# Fitting a minibinder to a DMP19 domain

How does a protein grip a surface where acidic groups, aromatic rings and small polar side chains lie side by side? Covering it displaces water, and each buried group needs a suitable new neighbour. That is the problem posed by this site on a DNA mimic protein DMP19 C-terminal domain-containing protein from Bacillales.

Target sequence: MKPTMNRKDLLTKDDIWNAVISVVCACDLPTTDSILGEAFIAFHYYSELESGGHETLLSWTESYSKEHGIERYLNELITALEKIGAHDYAMIERKYGHEMWNVYIALENDASQEEEFYKVIEKADGEYYQLDGKLEQLVEAYFIKIHTDLIDVVDD

Starting minibinder, 88 residues: MTEEEIELLKELREVFDKLSDEDREGIYEIFVEFYESPDPRTSFREFYRKMRRYIRENIEPGLRDEFMKLLMRIHGPYFERFLVRRRR

Co-folded model of the target and the binder:
């Protein structure tokens, strides 16, 4: 059910950013609302890459990917990134996503895979960091575009 | 402290109660290293790598998944606060 917010609390880009974060952080995958699902996936990707990098993204999505398949998660992630215009970020995930998952799972059962895992992670994280702040701007623009699809805005 | 944070702390305590004294001390040392870091946002990746390695090498498989899931749930709210923007 969509939360209700007064327009006076959604006047600035920062207001909208915070409001959409609160909606997205109350959500879990899978969802039937495609806009909510895409906002969740894009924001969660941004959040993890700004903190723990691809390693924490893999850890957070591990249960989902084990249950539904890594292909499903990667397709959903890449679709969300492309929809918000994050084409260079989608390319990173196309390039490294399967390899990172494979060595992540291999490391679970074979400690000798640790060096290989972190080599892949460091390459993907390095490409992410070279894009330097572009993702935040794209996520912000997307949140502004779709916030009225996620929030019932009322006048008081 | 929020109600969600209180609930996460209760769940964390329940997992910690299942750990040996040695594992509690090992995990505590990794947390201390992180909190003594000059910039937790930039040092979080090394913290997570060390923690995940410790859990993989020392924690029995039955508790491993439970502890990792809990660590990720703590991580989310922690970094959400850094991403929320302040007015004024």
């Amino acid at each position: 059910m969509k939360p209700t917010m007064n327009r006076k609390d959604l006047l600035t880009k920062d207001d909208i950013w915070n409001a959409v974060i609160s909606v997205v952080c109350a959500c879990d995958l899978p969802t039937t609302d495609s806009i909510l699902g895409e906002a969740f996936i894009a924001f969660h990707y941004y959040s993890e890459l700004e903190s723990g990098g691809h390693e924490t993204l893999l850890s957070w999505t591990e249960s989902y990917s084990k249950e539904h398949g890594i292909e499903r998660y990667l397709n959903e992630l890449i679709t969300a990134l492309e929809k918000i215009g994050a084409h260079d970020y989608a390319m990173i995930e196309r390039k490294y996503g399967h390899e990172m998952w494979n060595v992540y799972i291999a490391l679970e059962n074979d400690a000798s895979q640790e060096e290989e895992f972190y080599k892949v992670i460091e390459k993907a994280d390095g490409e992410y960091y070279q894009l330097d702040g572009k993702l935040e701007q794209l996520v912000e623009a997307y949140f502004i575009k779709i916030h009225t699809d996620l929030i019932d805005v009322v006048d008081d | 402290m929020t109600e969600e944070e209180i609930e996460l702390l209760k769940e964390l305590r329940e997992v910690f109660d299942k750990l040996s004294d040695e594992d509690r001390e090992g995990i505590y040392e990794i947390f201390v290293e992180f909190y003594e870091s000059p910039d937790p946002r930039t040092s979080f990746r090394e913290f997570y790598r060390k923690m995940r390695r410790y859990i993989r090498e020392n924690i029995e498989p039955g508790l491993r998944d439970e502890f990792m899931k809990l660590l990720m749930r703590i991580h989310g709210p922690y970094f959400e606060r850094f991403l929320v923007r302040r007015r004024r």

All structures and binding changes here are computed, not measured. Each round makes replacements in the reference, the best design so far, and is judged against it.

## The charged contacts

Round 1. Does changing binder Arg41 to Glu and Glu80 to Asp weaken or strengthen binding?

Result: It greatly weakens predicted binding. In the reference, Arg41 grazes target Ser51, and Glu80 rests against target Ile21 and Cys25. The variant cannot be placed reliably, so contacts cannot show whether the reversed charge or the shorter acid is responsible. The starting design stays.

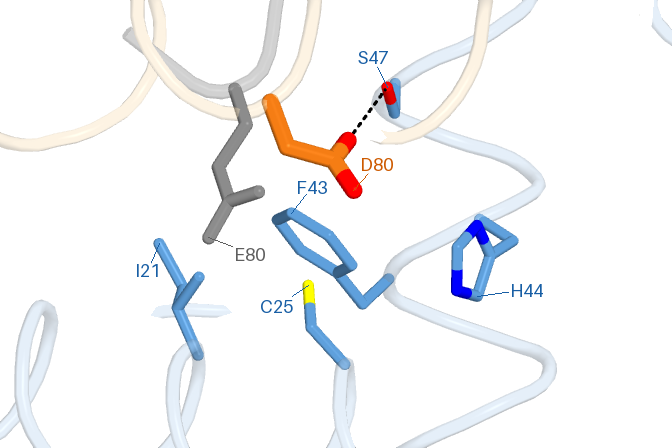
Glu80 to Asp, with the old side chain gray, the new one orange, and target residues including Ile21 and Cys25 blue. Dashes in these pictures mark polar contacts in a single prediction; the text follows the consensus of the predictions, so the two can differ.

Round 2. Does changing Arg49 to Pro and Arg85 to Trp weaken the interaction?

Result: Yes, severely in the model, and both are dropped. Arg49 normally forms a salt bridge with target Glu122, and Arg85 with target Asp14, Glu136 and Glu140. No dependable complex emerges for the variant. Losing these charge pairs is a plausible cause, and proline may also distort binder helix 3.

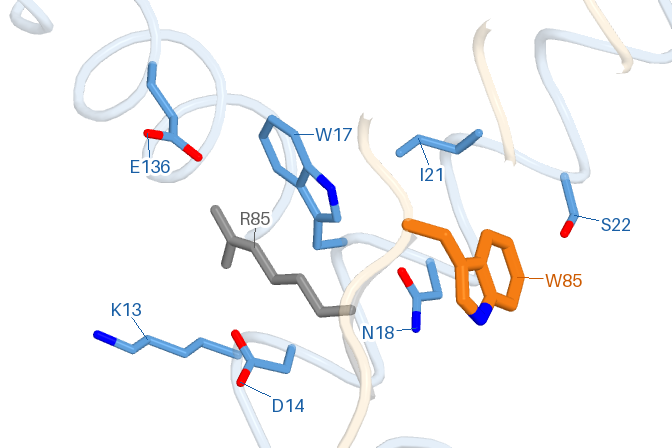
Arg85 to Trp beside target Asp14, Trp17, Asn18 and Glu136.

Round 3. Do Arg49 to Glu and Arg52 to Phe make the binder stickier?

Result: No, it is predicted to be far less sticky, so the reference stands. Glu49 loses the arginine's hold on target Tyr118 and Glu122. Phe52 touches target Glu55 and Thr56, but cannot reproduce Arg52's salt bridge to that glutamate. This acidic stretch probably prefers positive partners.

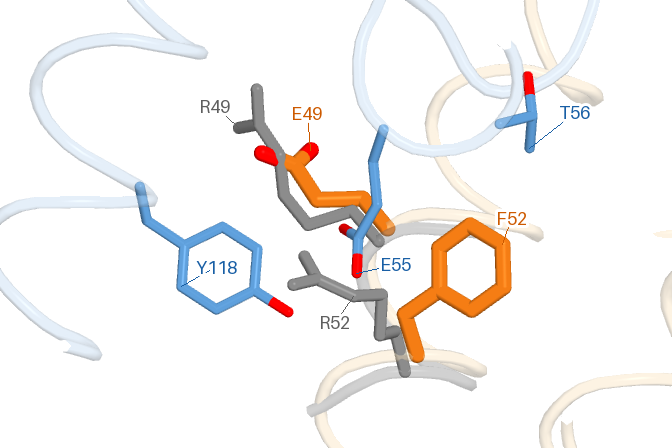
Arg52 to Phe and Arg49 to Glu near target Glu55, Thr56 and Tyr118, with the old binder laid onto the new pose.

## Helix 4 and its neighbours

Round 4. What is the verdict on Gly76 to Phe?

Result: Neutral, with predicted binding about the same. Glycine has no lasting contact, whereas the ring reaches target Cys25, Phe43 and His44. The contacts do not explain why this added packing brings no gain, and the replacement is not adopted in this round.

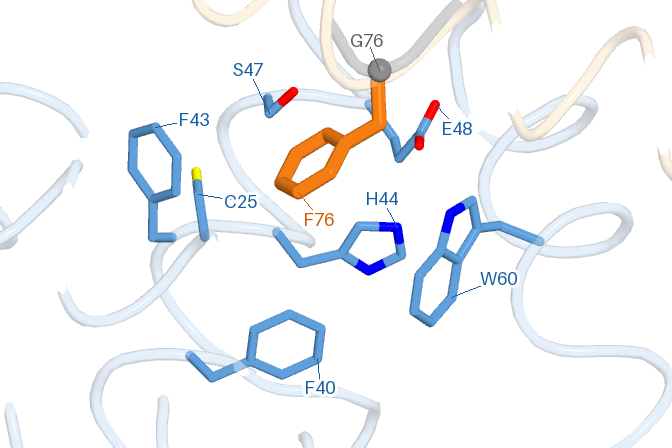
Gly76 to Phe among target Cys25, Phe40, Phe43 and His44.

Round 5. Do Asp65 to Glu and Met72 to Val weaken or strengthen binding?

Result: They strengthen predicted binding, and both enter the reference. Asp65 sits near target Glu108, a like charge, while Glu65 has no persistent partner here. Val72 keeps methionine's contacts with target Ser59 and Trp60 but gives up Thr56. The gain could come from repositioning the acid, from packing with a less flexible side chain, or from both.

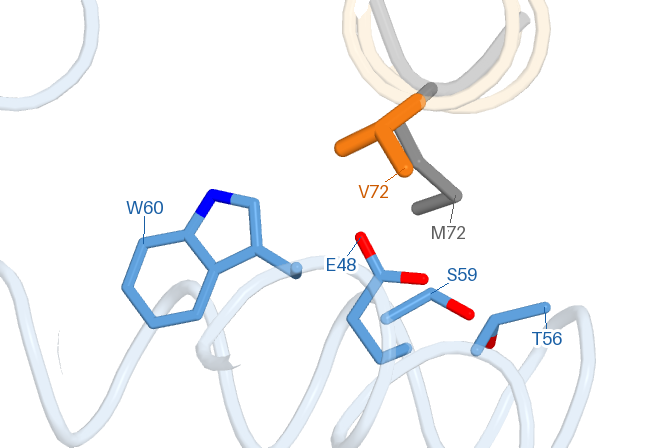
Met72 to Val beside target Thr56, Ser59 and Trp60.

Round 6. Do Leu83 to Tyr and Arg87 to Tyr weaken the interaction?

Result: Yes, the modelled interaction is much weaker, and neither is kept. Tyr83 retains leucine's contacts with target Phe43, Tyr46 and Ser47, adding a hydrogen bond to that serine's backbone. Tyr87 exchanges a salt bridge with target Asp15 for a hydrogen bond. Extra bulk at 83 or lost charge at 87 may outweigh the new bonds.

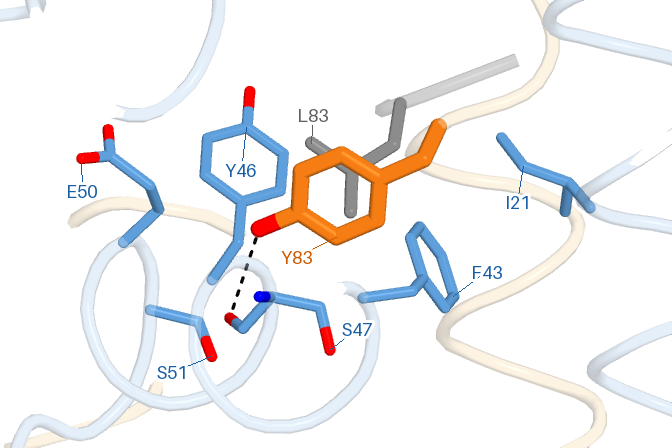
Leu83 to Tyr near target Phe43, Tyr46 and Ser47.

Round 7. Do Gly76 to Phe and Glu80 to Ala make the binder stickier?

Result: Yes, it is computed to be stickier, and both are carried forward. Where glycine offered no contact, Phe76 nestles among target Cys25, Phe40, Phe43, His44 and Ser47. Ala80 keeps glutamate's contact with target Phe43 but releases Cys25. Binder Arg73 also gains contacts with target Asp28 and Trp60.

Since the ring alone is neutral in round 4, a small, uncharged neighbour may let it settle better. Alanine is never tested alone, however, and the reference has changed in between.

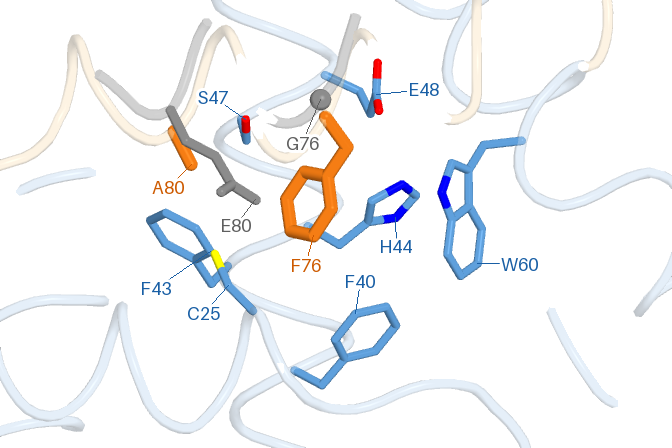
Gly76 to Phe and Glu80 to Ala with target Cys25, Phe40, Phe43, His44 and Ser47.

Round 8. What is the verdict on Glu65 to Asp with Phe79 to Glu?

Result: Strongly detrimental to predicted binding, so both are discarded. Position 65 moves from near target Glu62 to a faint contact with Ser63. Phe79 lies against target Glu50 and Ser51, whereas Glu79 hydrogen-bonds to that serine but approaches target Glu48. Repulsion and lost ring packing may both hurt, and binder Arg49 also loses its salt bridge.

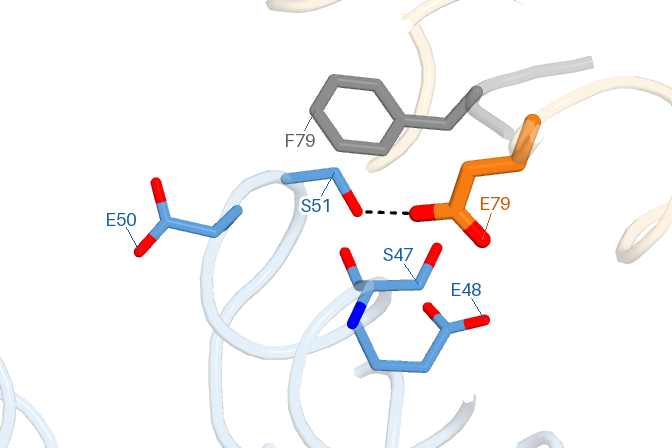
Phe79 to Glu beside target Ser47, Glu48, Glu50 and Ser51.

Round 9. Do Arg45 to Val and Phe79 to Gln weaken or strengthen binding?

Result: They sharply weaken modelled binding and are set aside. Arg45 lies over target Gly52 and hydrogen-bonds to Tyr129, while valine reaches only target Ser51. Gln79 trades the ring's packing for hydrogen bonds to target Ser47, Glu48 and Ser51, and the binder shifts. Such bonds compete with water and may not repay the lost fit.

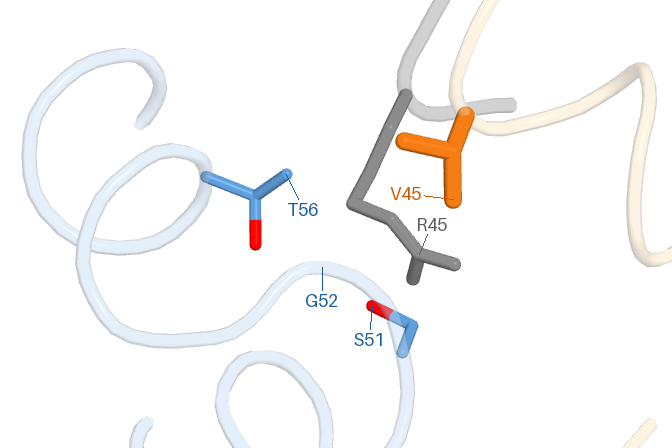
Arg45 to Val near target Ser51, Gly52 and Thr56, with the old binder overlaid on the new pose.

## The tail loop and the helical face

Round 10. Does Arg85 to Gln weaken the interaction?

Result: Yes, the predicted loss is large, and arginine stays. Arg85 pairs with target Asp14, Glu136 and Glu140 and leans on Trp17, whereas glutamine holds nothing consistently. Binder Arg87 takes over some of those partners, but binder Leu83 loses its backbone hydrogen bond to target Trp17. The acidic cluster appears to need a positive charge delivered from position 85.

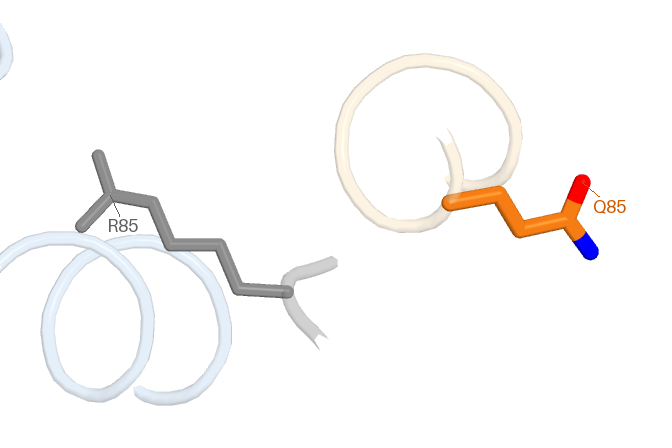
Arg85 to Gln, with the old binder laid onto the new pose and no target residue close enough to draw.

Round 11. Does Phe76 to Leu make the binder stickier?

Result: No, it is expected to be far less sticky, so phenylalanine remains. Leucine still touches target Phe40 and His44 but loses Cys25, Phe43 and Ser47. Being hydrophobic is apparently not enough, as a broad, flat ring seems to fill this aromatic patch better.

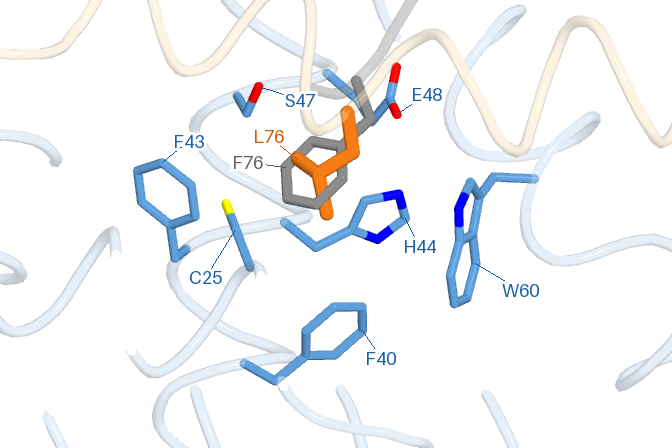
Phe76 to Leu among target Cys25, Phe40, Phe43 and His44.

Round 12. What is the verdict on Glu65 to Met?

Result: Highly detrimental in the model, and it is rejected. Glu65 sits near target Glu62, while methionine settles against target Tyr104, Leu107 and Glu108. The binder moves, separating its Arg45 from target Gly52 and breaking that arginine's hydrogen bond to target Tyr129. An attractive local contact may be pulling the wider interface out of register.

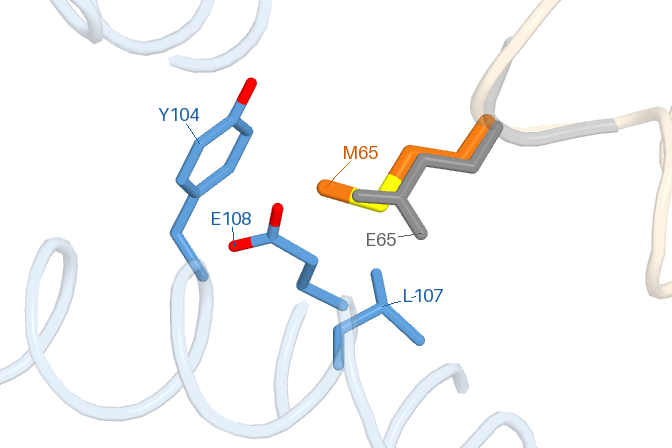
Glu65 to Met near target Tyr104, Leu107 and Glu108, with the old binder overlaid on the new pose.

Round 13. Does Arg56 to Lys weaken or strengthen binding?

Result: It greatly weakens computed binding, so arginine is retained. Arg56 rests on target Leu107, whereas lysine forms a salt bridge with target Glu114. Binder Arg45 also leaves target Gly52. Arginine's reach and flat tip may matter beyond its charge, though the contacts hardly explain so large a loss.

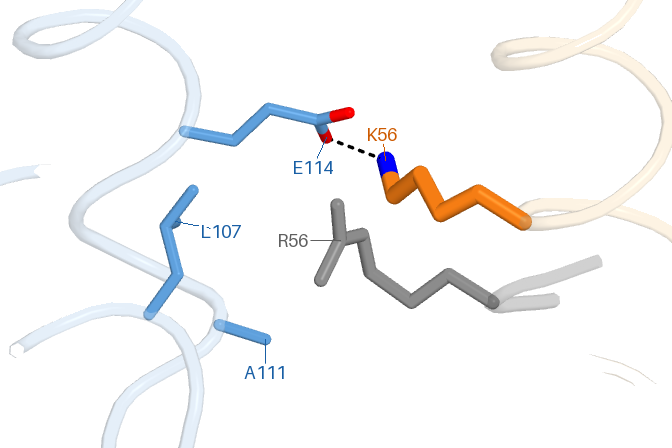
Arg56 to Lys beside target Leu107, Ala111 and Glu114.

Round 14. Does Phe44 to Leu weaken the interaction?

Result: Yes, the predicted interaction is far weaker, and the reference stands. Both side chains touch target Ser51, so the differences appear elsewhere. Binder Arg45 loses target Gly52, and binder Arg49 loses target Tyr118 and Glu122. The ring may help position helix 3 so that its arginines reach their partners.

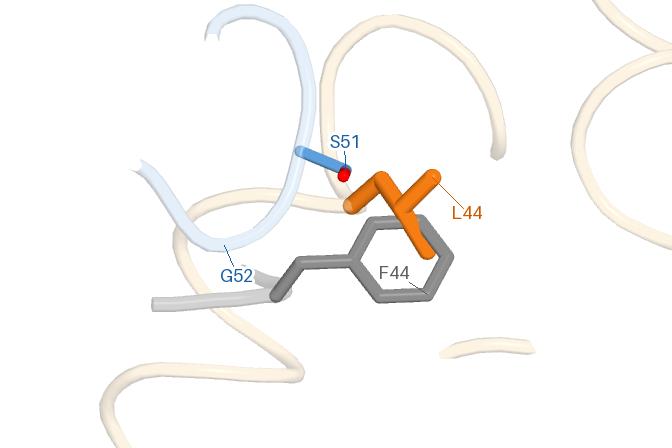
Phe44 to Leu beside target Ser51 and Gly52.

Round 15. Do Phe76 to Val and Leu83 to Ile make the binder stickier?

Result: No, it is modelled as less sticky, and neither is kept. Val76 touches target His44 and Trp60, abandoning most of the ring's patch. Ile83 preserves leucine's contacts and adds packing against target Trp17. The missing ring is the likelier cause, given round 11, though this pair does not isolate it.

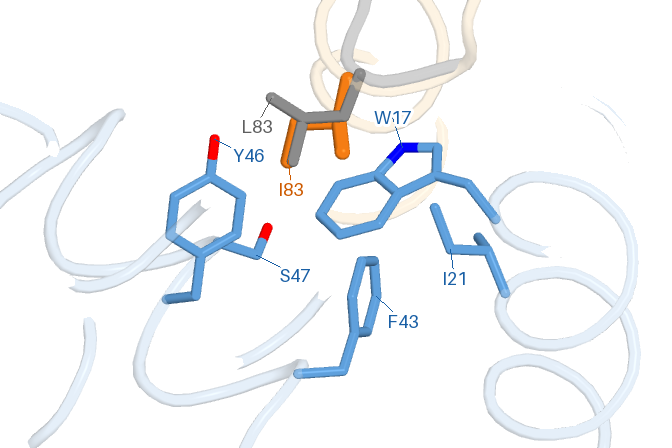
Leu83 to Ile near target Trp17, Phe43, Tyr46 and Ser47.

Round 16. What is the verdict on Arg49 to Leu with Arg52 to Gln?

Result: Very detrimental to predicted binding, so both arginines stay. Leu49 loses target Tyr118 and Glu122. Gln52 touches target Tyr118 but offers Glu55 a hydrogen bond in place of a salt bridge. Unlike round 3, this adds no negative charge, suggesting that simply losing the arginines is costly.

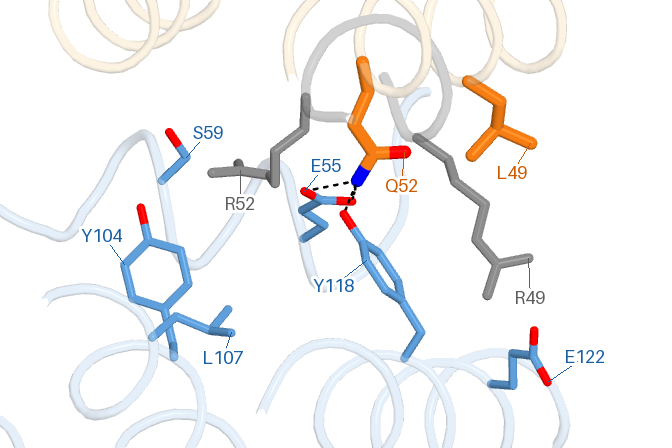
Arg52 to Gln and Arg49 to Leu with target Glu55, Tyr104, Tyr118 and Glu122.

Round 17. Does Arg73 to His weaken or strengthen binding?

Result: It strengthens predicted binding and joins the reference. Histidine keeps arginine's contact with target Trp60 but gives up the salt bridge to target Asp28. A compact ring may suit the tryptophan better than a long, flexible chain, although the contacts alone do not explain the gain.

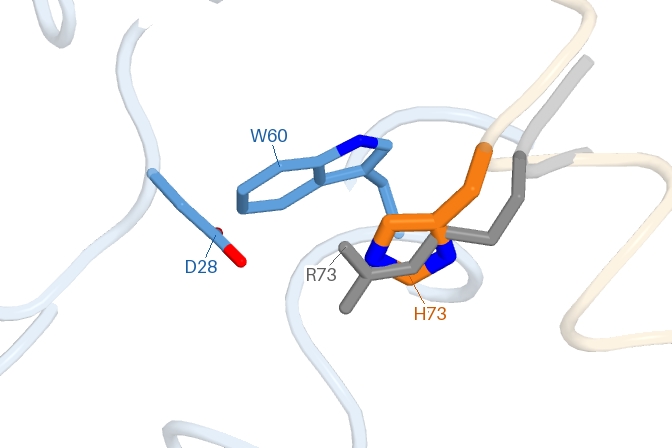
Arg73 to His beside target Asp28 and Trp60.

## The whole interface

Which design comes out best? It carries Asp65 to Glu, Met72 to Val, Arg73 to His, Gly76 to Phe and Glu80 to Ala, and its predicted binding is far better than the starting design's.

Final sequence: MTEEEIELLKELREVFDKLSDEDREGIYEIFVEFYESPDPRTSFREFYRKMRRYIRENIEPGLREEFMKLLVHIHFPYFARFLVRRRR

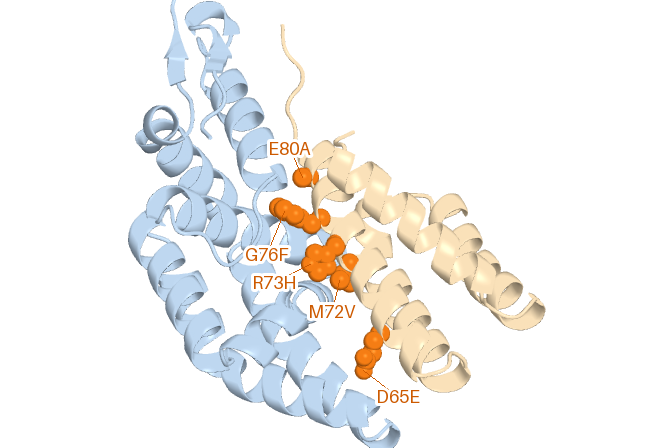
The final complex, with the target pale blue, the binder pale orange, and side chains that differ from the start as orange spheres.

What does this target want from a binder? The predictions favor arginines facing its acids: Arg85 at target Asp14, Glu136 and Glu140, Arg49 at target Glu122, and Arg52 at target Glu55, though the last two are tested only in paired replacements. They also favor arginine over lysine at binder position 56 and, less certainly, keeping Arg45 against target Tyr129.

For packing, they favor phenylalanine over leucine at binder positions 44 and 76, with the latter ring among target Phe40, Phe43 and His44, and histidine at 73 against target Trp60. Paired replacements also support a small Ala80, a compact Val72, an aromatic Phe79 and an aliphatic Leu83 on the binder.

The predictions argue against neutralizing those arginines, shrinking the phenylalanines, placing an acid beside target Glu48, or putting methionine at binder position 65. They favor preserving the fit of both helices and the tail over adding a contact that disturbs it.